Mutating an antibody Fv against a cupin domain-containing protein

The antibody covers a loop-rich surface of a cupin domain-containing protein from Actinomycetota, including a stretch full of proline and glycine near the C terminus.

Target: MSPVVPIAARRRHETPAGVMTTLASPTLGATTRLSLWEVAMAAGASGPLHTIDSEQIWTLFEGEIAITVGERREVLRPGDTLAVAGGVGRQVQATTDARLLVCGNGDAVASVPGQPTPLGTPPWIA

Starting Fv: VH: EVQLQQSGAELVRPGALVKLSCKASGFILAHIPIHWVKQRPEQGLEWIGWIFPRKGKIIYDPRFRGKASITADTSSNTAYLQLSSLTSEDAAVYYCATAGFFFDTPLSYWGQGTTLTVSA VL: DIQMTQSPSSLFASLGGKVTITCKASQDINSSLAWFQHKPGKGPRLLIHYASKLQPGIPSRFSGSGSGRDYSFSISNLEPEDIATYYCLQYIGPFTFGGGTKLEIK

The two are predicted to dock like this:
Amino acid sequence: MSPVVPIAARRRHETPAGVMTTLASPTLGATTRLSLWEVAMAAGASGPLHTIDSEQIWTLFEGEIAITVGERREVLRPGDTLAVAGGVGRQVQATTDARLLVCGNGDAVASVPGQPTPLGTPPWIA
Amino acid sequence: EVQLQQSGAELVRPGALVKLSCKASGFILAHIPIHWVKQRPEQGLEWIGWIFPRKGKIIYDPRFRGKASITADTSSNTAYLQLSSLTSEDAAVYYCATAGFFFDTPLSYWGQGTTLTVSA
Amino acid sequence: DIQMTQSPSSLFASLGGKVTITCKASQDINSSLAWFQHKPGKGPRLLIHYASKLQPGIPSRFSGSGSGRDYSFSISNLEPEDIATYYCLQYIGPFTFGGGTKLEIK
């Protein structure tokens, strides 16, 4: 079997915040540690405030987003890349239609700040 | 889509042990916490605890420690609730439940419930 | 442990009327409060989360409000299908349900 994950095999999840498309993960392409997914957000869309227990890399390819990381607000334009540390609260807002690529650990666990019960591993990451 | 299918009703004797099952479909059970809830008409709903299989974590309400044991079998996508040293106080309907994956709701998916009857 | 005091334990009401149920937490729960409807033979149904956010598909005659330690849940224009037991749940700590309110229609 080819190790290539073709475009037709990508796994898609629609959420209120946007469309998550898995390019490679432990369950898609048999990675051992990493997951790679695309996020597409419509203008005005906002993701929830949450934490991820491991590091992520965010690269914006189209549009403009603002991401709040802890106390700081960062605005990303096409070509910008941001590393987000594990354990820090984050929230994403799309000011335009936007497309970005995210890389992180395939076993990442999402939580809501201040709540002891975790949300779990997002299906687009796993 | 997301479903929790529980095992059928149980009739057991006092002092016995019973193991109830909760099979998940439409999601990978190991990736999210699975909760158990006890329901009796006069006492209402009581949270028993949850299991998060990916991290090997289990949390119980103190009232159920020593009574309840929550486990999971990730290969069969099934969670279990074991109850020991059964008494009439354990006769109840038991539910499994989960928030699902999306960030905005607690306990939005519930199994149909399993009725446990304890008879002499 | 966070205790949830739900009042009243039972209610009688008329069709088309309005009822209000309250839950008081033993400490501030920062609006991490949900309301459930439970009918015999079925699993509980989530109606409201974060104190006031109505779940998709739930009729607008259901509403919730409150903050801190004090929360309210109301049903207006009561219908026969609303006969059920209603529970609050706090989820900021280890989960705790209120004692429940059995709604009956005369």

Binder residues are marked HC (heavy chain) or LC (light chain), and unmarked residues are the target's. Numbering is sequential along each chain. All structures and outcomes here are computed, not measured. Each round mutates the reference, the best design so far.

Round 1. HC F103D and LC I92R replace a CDR-H3 ring lying against P48, H50, A110 and L119, and a side chain grazing G114 to P116. Against the reference, the pair likely ties on binding. Both new residues only brush the target, but HC F102 picks up W124, perhaps offsetting the lost ring.

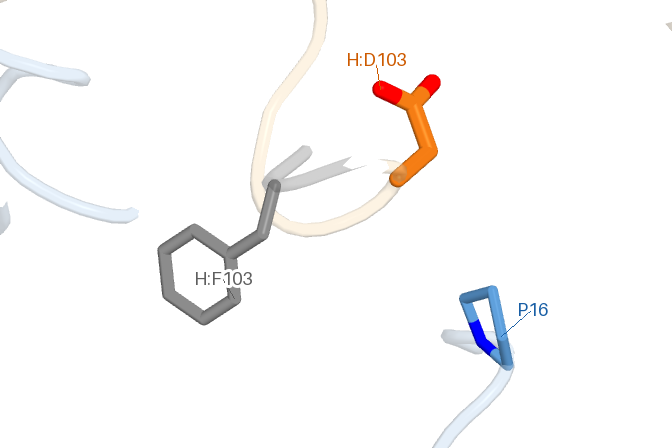
HC F103D near P16, with the old binder laid onto the new pose; close-ups show old side chains gray, new ones orange and target residues blue. In every panel, a dashed line is a polar contact in that particular model; some don't hold up in repeat predictions, and the text doesn't count them.

Round 2. HC I32F and LC S32A alter light contacts with L119/G120 and Q115, respectively. Once they are introduced, the binder is predicted to be neither tighter nor weaker. HC F32 settles against G120 and T121, but the added packing brings no evident benefit.

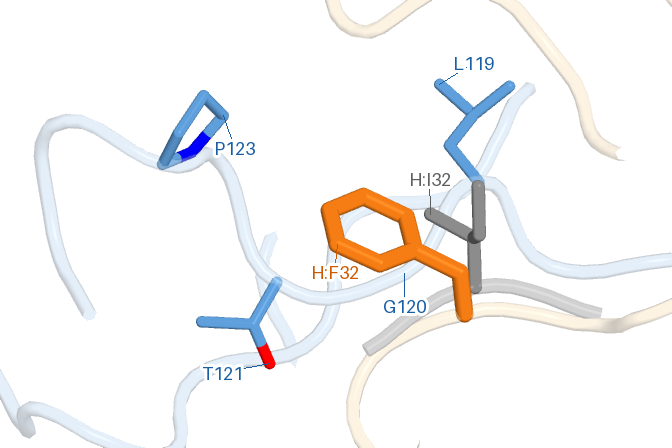
HC I32F with L119, G120, T121 and P123.

Round 3. HC H31Y changes a CDR-H1 residue that rests on T121 and hydrogen bonds to it, backbone to backbone; LC P94L changes one without steady contact. Introducing them raises the predicted affinity. HC Y31 keeps the bond and reaches A126, while LC L94 stays uninvolved, so the larger ring is the likelier cause. Both mutations enter the reference.

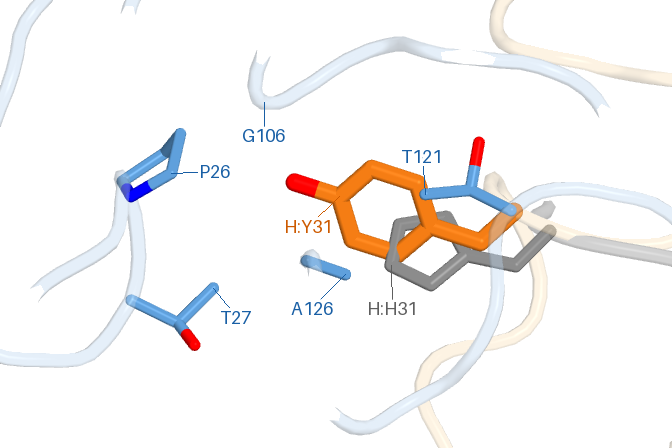
HC H31Y with P26, T27, G106, T121 and A126.

Round 4. HC Y31A/F102A/F103I/D104V replaces the rings on T121/A126, T15/P16/W124 and P16/P48, along with an aspartate grazing V112. Against the reference, this set likely loses on binding. HC I103 finds L119 and W124, but HC A31 keeps only its backbone bond and HC A102 merely skims P16. Lost aromatic surface is a plausible cause.

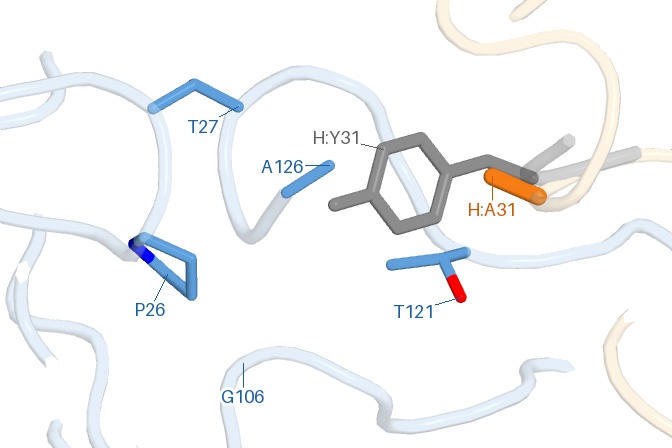
HC Y31A with P26, T27, G106, T121 and A126.

Round 5. HC W50T/F52S changes two CDR-H2 residues flanking P118: the tryptophan also hydrogen bonds to T117, and the phenylalanine covers V109 and G120. With these in place, the binder is predicted to be far weaker. No reliable pose emerges. Aromatic faces stack well on proline, and small hydroxyl side chains probably cannot stand in for them.

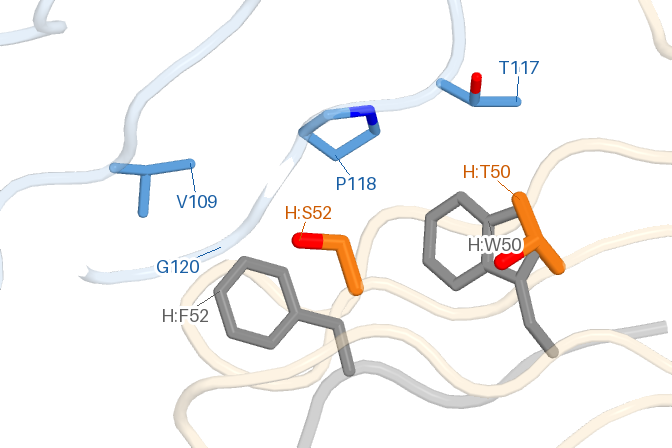
HC W50T/F52S with V109, T117, P118 and G120.

Round 6. HC P33F/F103M replaces a proline resting on P118 and the ring on P16 and P48. Introducing the pair lowers the predicted affinity. HC M103 makes no lasting contact. HC F33 spreads over P118 to G120 while HC W50 and HC F52 lose P118, suggesting that it crowds them out.

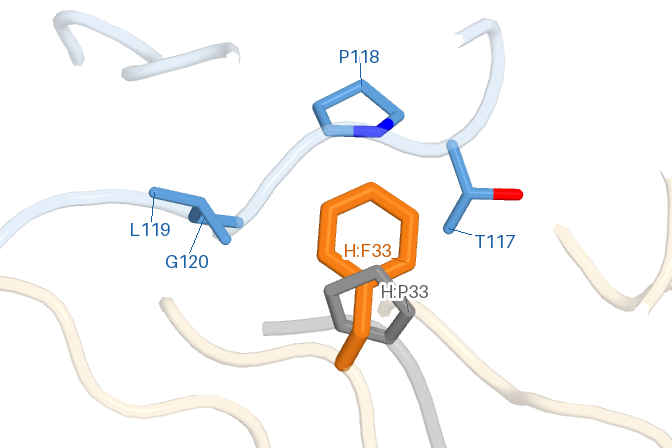
HC P33F with T117, P118, L119 and G120.

Round 7. HC P33G/F103L revisits the same contacts with P118 and P16/P48. Against the reference, it likely loses heavily on binding, and no convincing complex forms. HC position 103 tolerated even aspartate earlier, so suspicion falls on the glycine, which removes packing surface and may loosen CDR-H1.

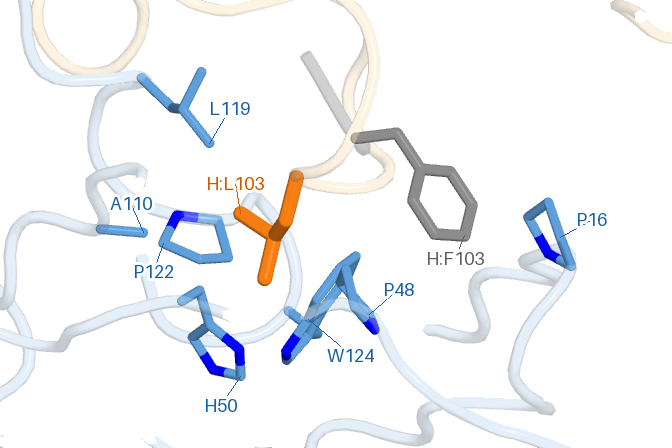
HC F103L with P16, P48, H50, A110, L119, P122 and W124.

Round 8. HC F101K/F102Y/F103W changes the rings on A110/L119/P122/P123/W124, T15/P16/W124 and P16/P48, while LC Y91F changes one on Q115. Once these are introduced, modelled binding is neither tighter nor weaker. HC K101 and HC Y102 disengage, LC F91 keeps Q115, and HC W103 takes over the patch that HC F101 held. This hydrophobic patch apparently accepts a ring from either position.

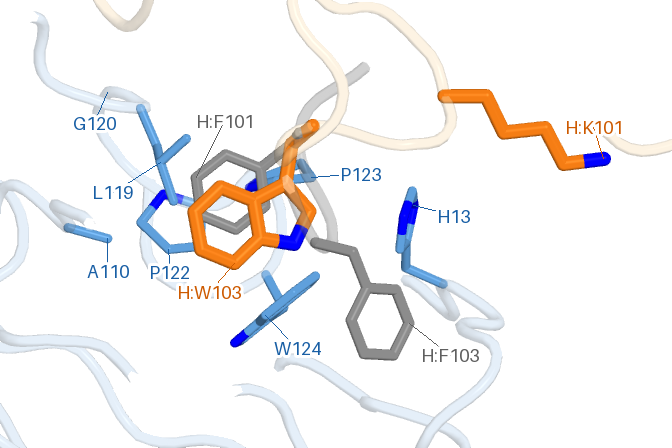
HC F103W/F101K near L119, P122, P123 and W124, with the old binder laid onto the new pose.

Round 9. HC Y31E/F52S/F101L/D104T replaces the rings on T121/A126, V109/P118/G120 and the P123 patch, plus the aspartate beside V112. Introducing the set sharply lowers the predicted affinity and leaves the pose unresolved. HC F52S recurs from round 5, but it cannot be singled out when three rings go together.

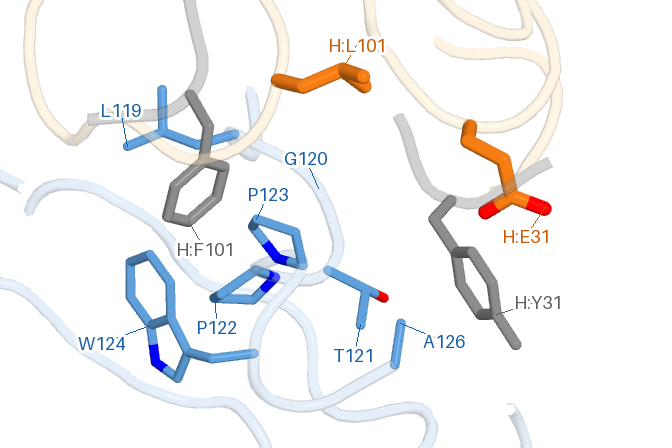
HC F101L/Y31E with L119 through W124 and A126.

Round 10. HC K55R changes a lysine that forms a salt bridge with D107 and leans on V109; LC I92K changes a marginal neighbor of G114 to P116. Against the reference, the pair likely wins on binding. HC R55 bridges both D53 and D107 and hydrogen bonds to the D107 backbone, whereas LC K92 remains marginal. The broad guanidinium group probably suits this acidic spot better than lysine's single amine. Both mutations are carried forward.

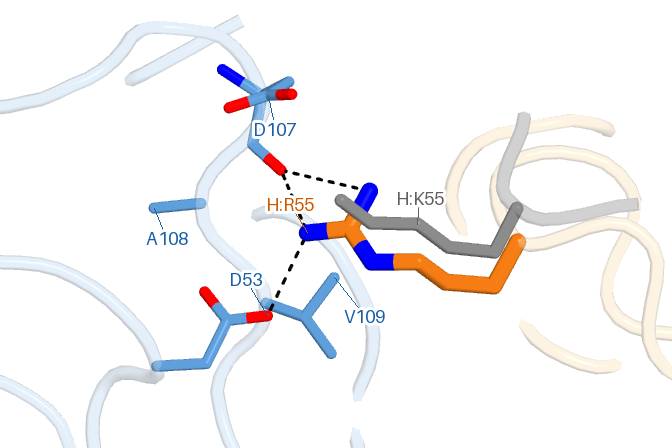
HC K55R with D53, D107, A108 and V109.

Round 11. HC Y31R/H35W replaces the tyrosine on T121 and A126 and a histidine just reaching T117. Once they are introduced, the binder is expected to be much weaker, with no dependable pose. Arginine may fit the tyrosine's uncharged site poorly, or tryptophan may overfill the space near T117.

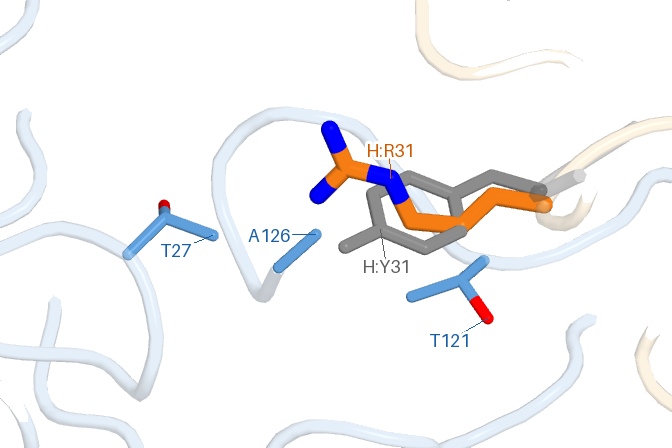
HC Y31R with T27, T121 and A126.

Round 12. HC P33L and LC S32G alter the proline on P118 and a serine now hydrogen bonded to Q115. Introducing them leaves the predicted affinity about the same. LC G32 lets go of Q115, but HC L33 keeps P118 and LC K92 gains a hydrogen bond to the G114 backbone. A medium aliphatic side chain seems an acceptable substitute for the proline.

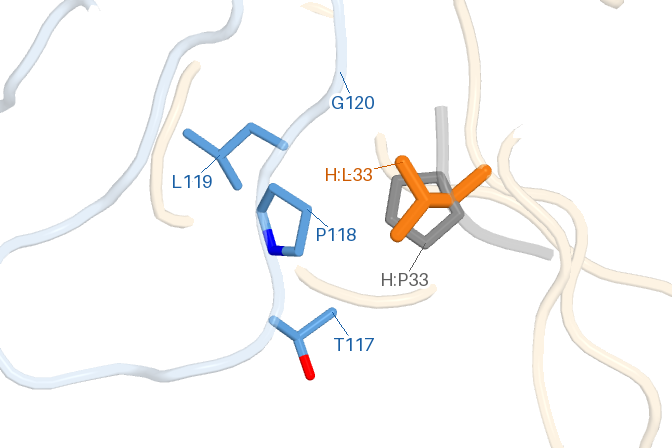
HC P33L with T117, P118, L119 and G120.

Round 13. HC R54Q/F103D changes an arginine that touches D107 and hydrogen bonds to T121, and a ring now lacking steady contact. LC S32A/Y91L changes the serine bonded to Q115 and a tyrosine grazing it. Against the reference, the combination likely wins on binding. HC Q54 preserves the arginine's contacts, HC D103 meets P16, and both LC residues nestle against Q115. HC A99 also gains L119. The benefit may come from a better overall fit, with no single mutation isolated. All four join the reference.

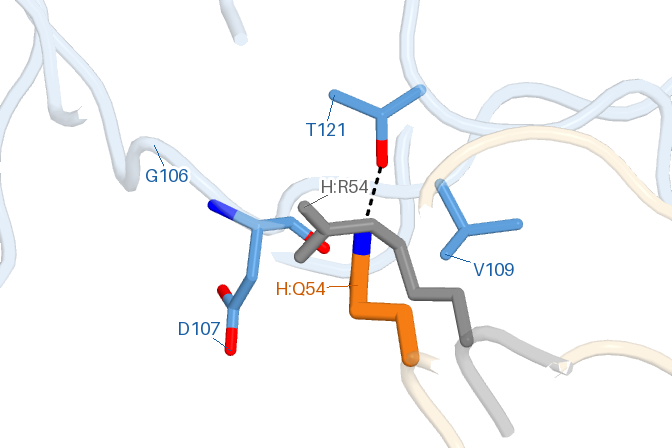
HC R54Q with G106, D107, V109 and T121.

Round 14. HC Y31M/D104E changes the tyrosine on T27, T121 and A126, and an aspartate that now lies against P48 and L119 and hydrogen bonds to H50. LC Y50W/G93P changes residues on V112 and near P116/T117. With these in place, the binder is predicted to be far weaker. Both LC residues add packing, but HC M31 loses T27 and HC E104 loses H50 and L119. Glutamate may be too long to preserve the hydrogen bond.

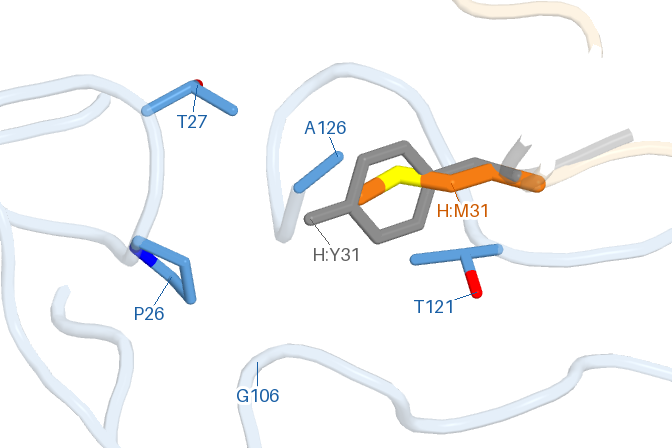
HC Y31M with P26, T27, G106, T121 and A126.

Round 15. HC F102W and LC L91I replace a ring spanning H13, T15, P123 and W124, and the leucine on Q115. Introducing them lowers the predicted affinity. HC W102 retains only P123, and LC I91 hardly reaches Q115. Both remain hydrophobic, so shape is the probable problem.

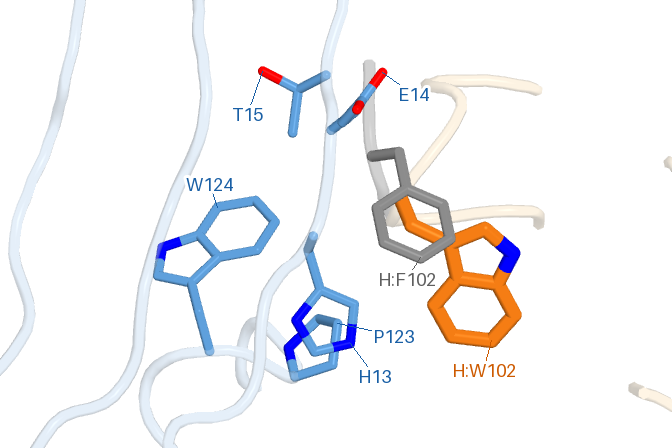
HC F102W with H13, E14, T15, P123 and W124.

Round 16. HC Y31R/P33G/F52Y alters the contacts with T27/T121/A126, P118/L119 and V109/P118/G120, and LC L91I alters that with Q115. Against the reference, the set likely loses by a wide margin, with no credible pose. Three of these mutations appeared in earlier losses, so the effect of the new hydroxyl on HC Y52 cannot be separated.

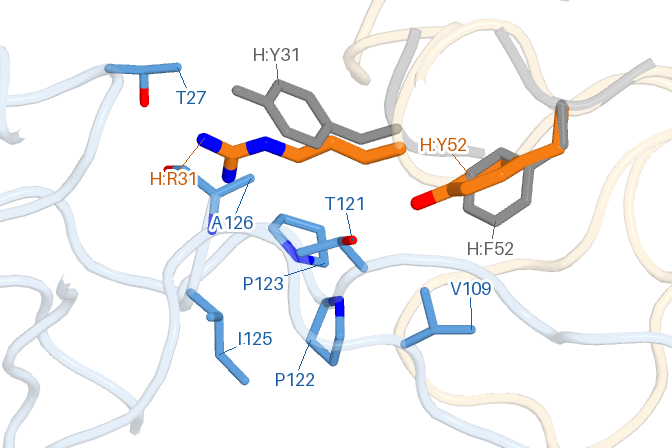
HC Y31R/F52Y near T27, V109, T121 and A126, with the variant laid onto the earlier design's pose.

Round 17. HC F52L and LC G93D replace the ring on V109, P118 and G120 and a glycine skimming P116 and T117. Once they are introduced, modelled binding becomes far weaker. HC L52 holds only V109, and LC D93 just brushes P116. Leucine probably lacks the flat face needed to cover P118 and G120, although the added charge may also matter.

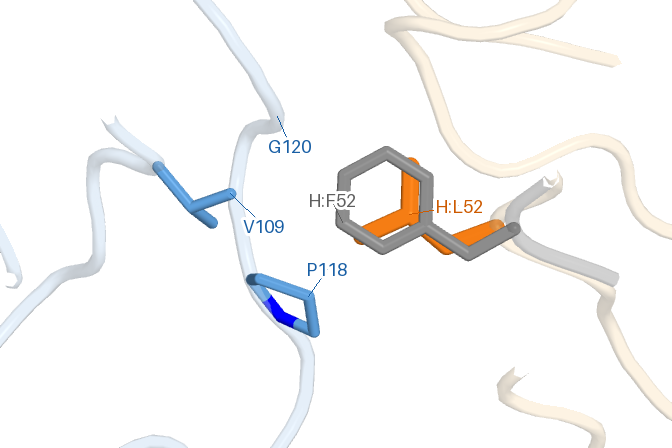
HC F52L with V109, P118 and G120.

The best design is the reference from round 13, predicted to bind far better than the start. It carries HC H31Y/R54Q/K55R/F103D and LC S32A/Y91L/I92K/P94L.

Final Fv: VH: EVQLQQSGAELVRPGALVKLSCKASGFILAYIPIHWVKQRPEQGLEWIGWIFPQRGKIIYDPRFRGKASITADTSSNTAYLQLSSLTSEDAAVYYCATAGFFDDTPLSYWGQGTTLTVSA VL: DIQMTQSPSSLFASLGGKVTITCKASQDINSALAWFQHKPGKGPRLLIHYASKLQPGIPSRFSGSGSGRDYSFSISNLEPEDIATYYCLQLKGLFTFGGGTKLEIK

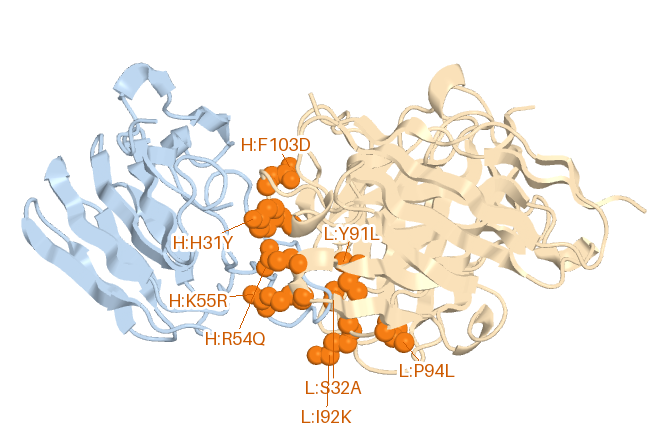
The final complex, with the target pale blue, the binder pale orange and side chains that differ from the start as orange spheres.

The predictions favor a binder that grips T117 to T121 with aromatic rings: HC W50 and HC F52 around P118, and HC Y31 on T121, T27 and A126. Beside them, HC position 33 suits proline or leucine. The acidic D53/D107 site favors arginine at HC 55, while neutral glutamine suffices at HC 54. CDR-H3 should offer a ring to P123 and W124, as HC F102 does, and a short aspartate at HC 104 to H50. HC 103 is more permissive. On the light chain, LC A32 and LC L91 provide compact packing against Q115.

The predictions argue against replacing HC Y31, HC F52 or HC D104, placing glycine or phenylalanine at HC 33, or enlarging HC F102 to tryptophan. Each of these was tried only alongside other mutations, so the warnings remain inferences.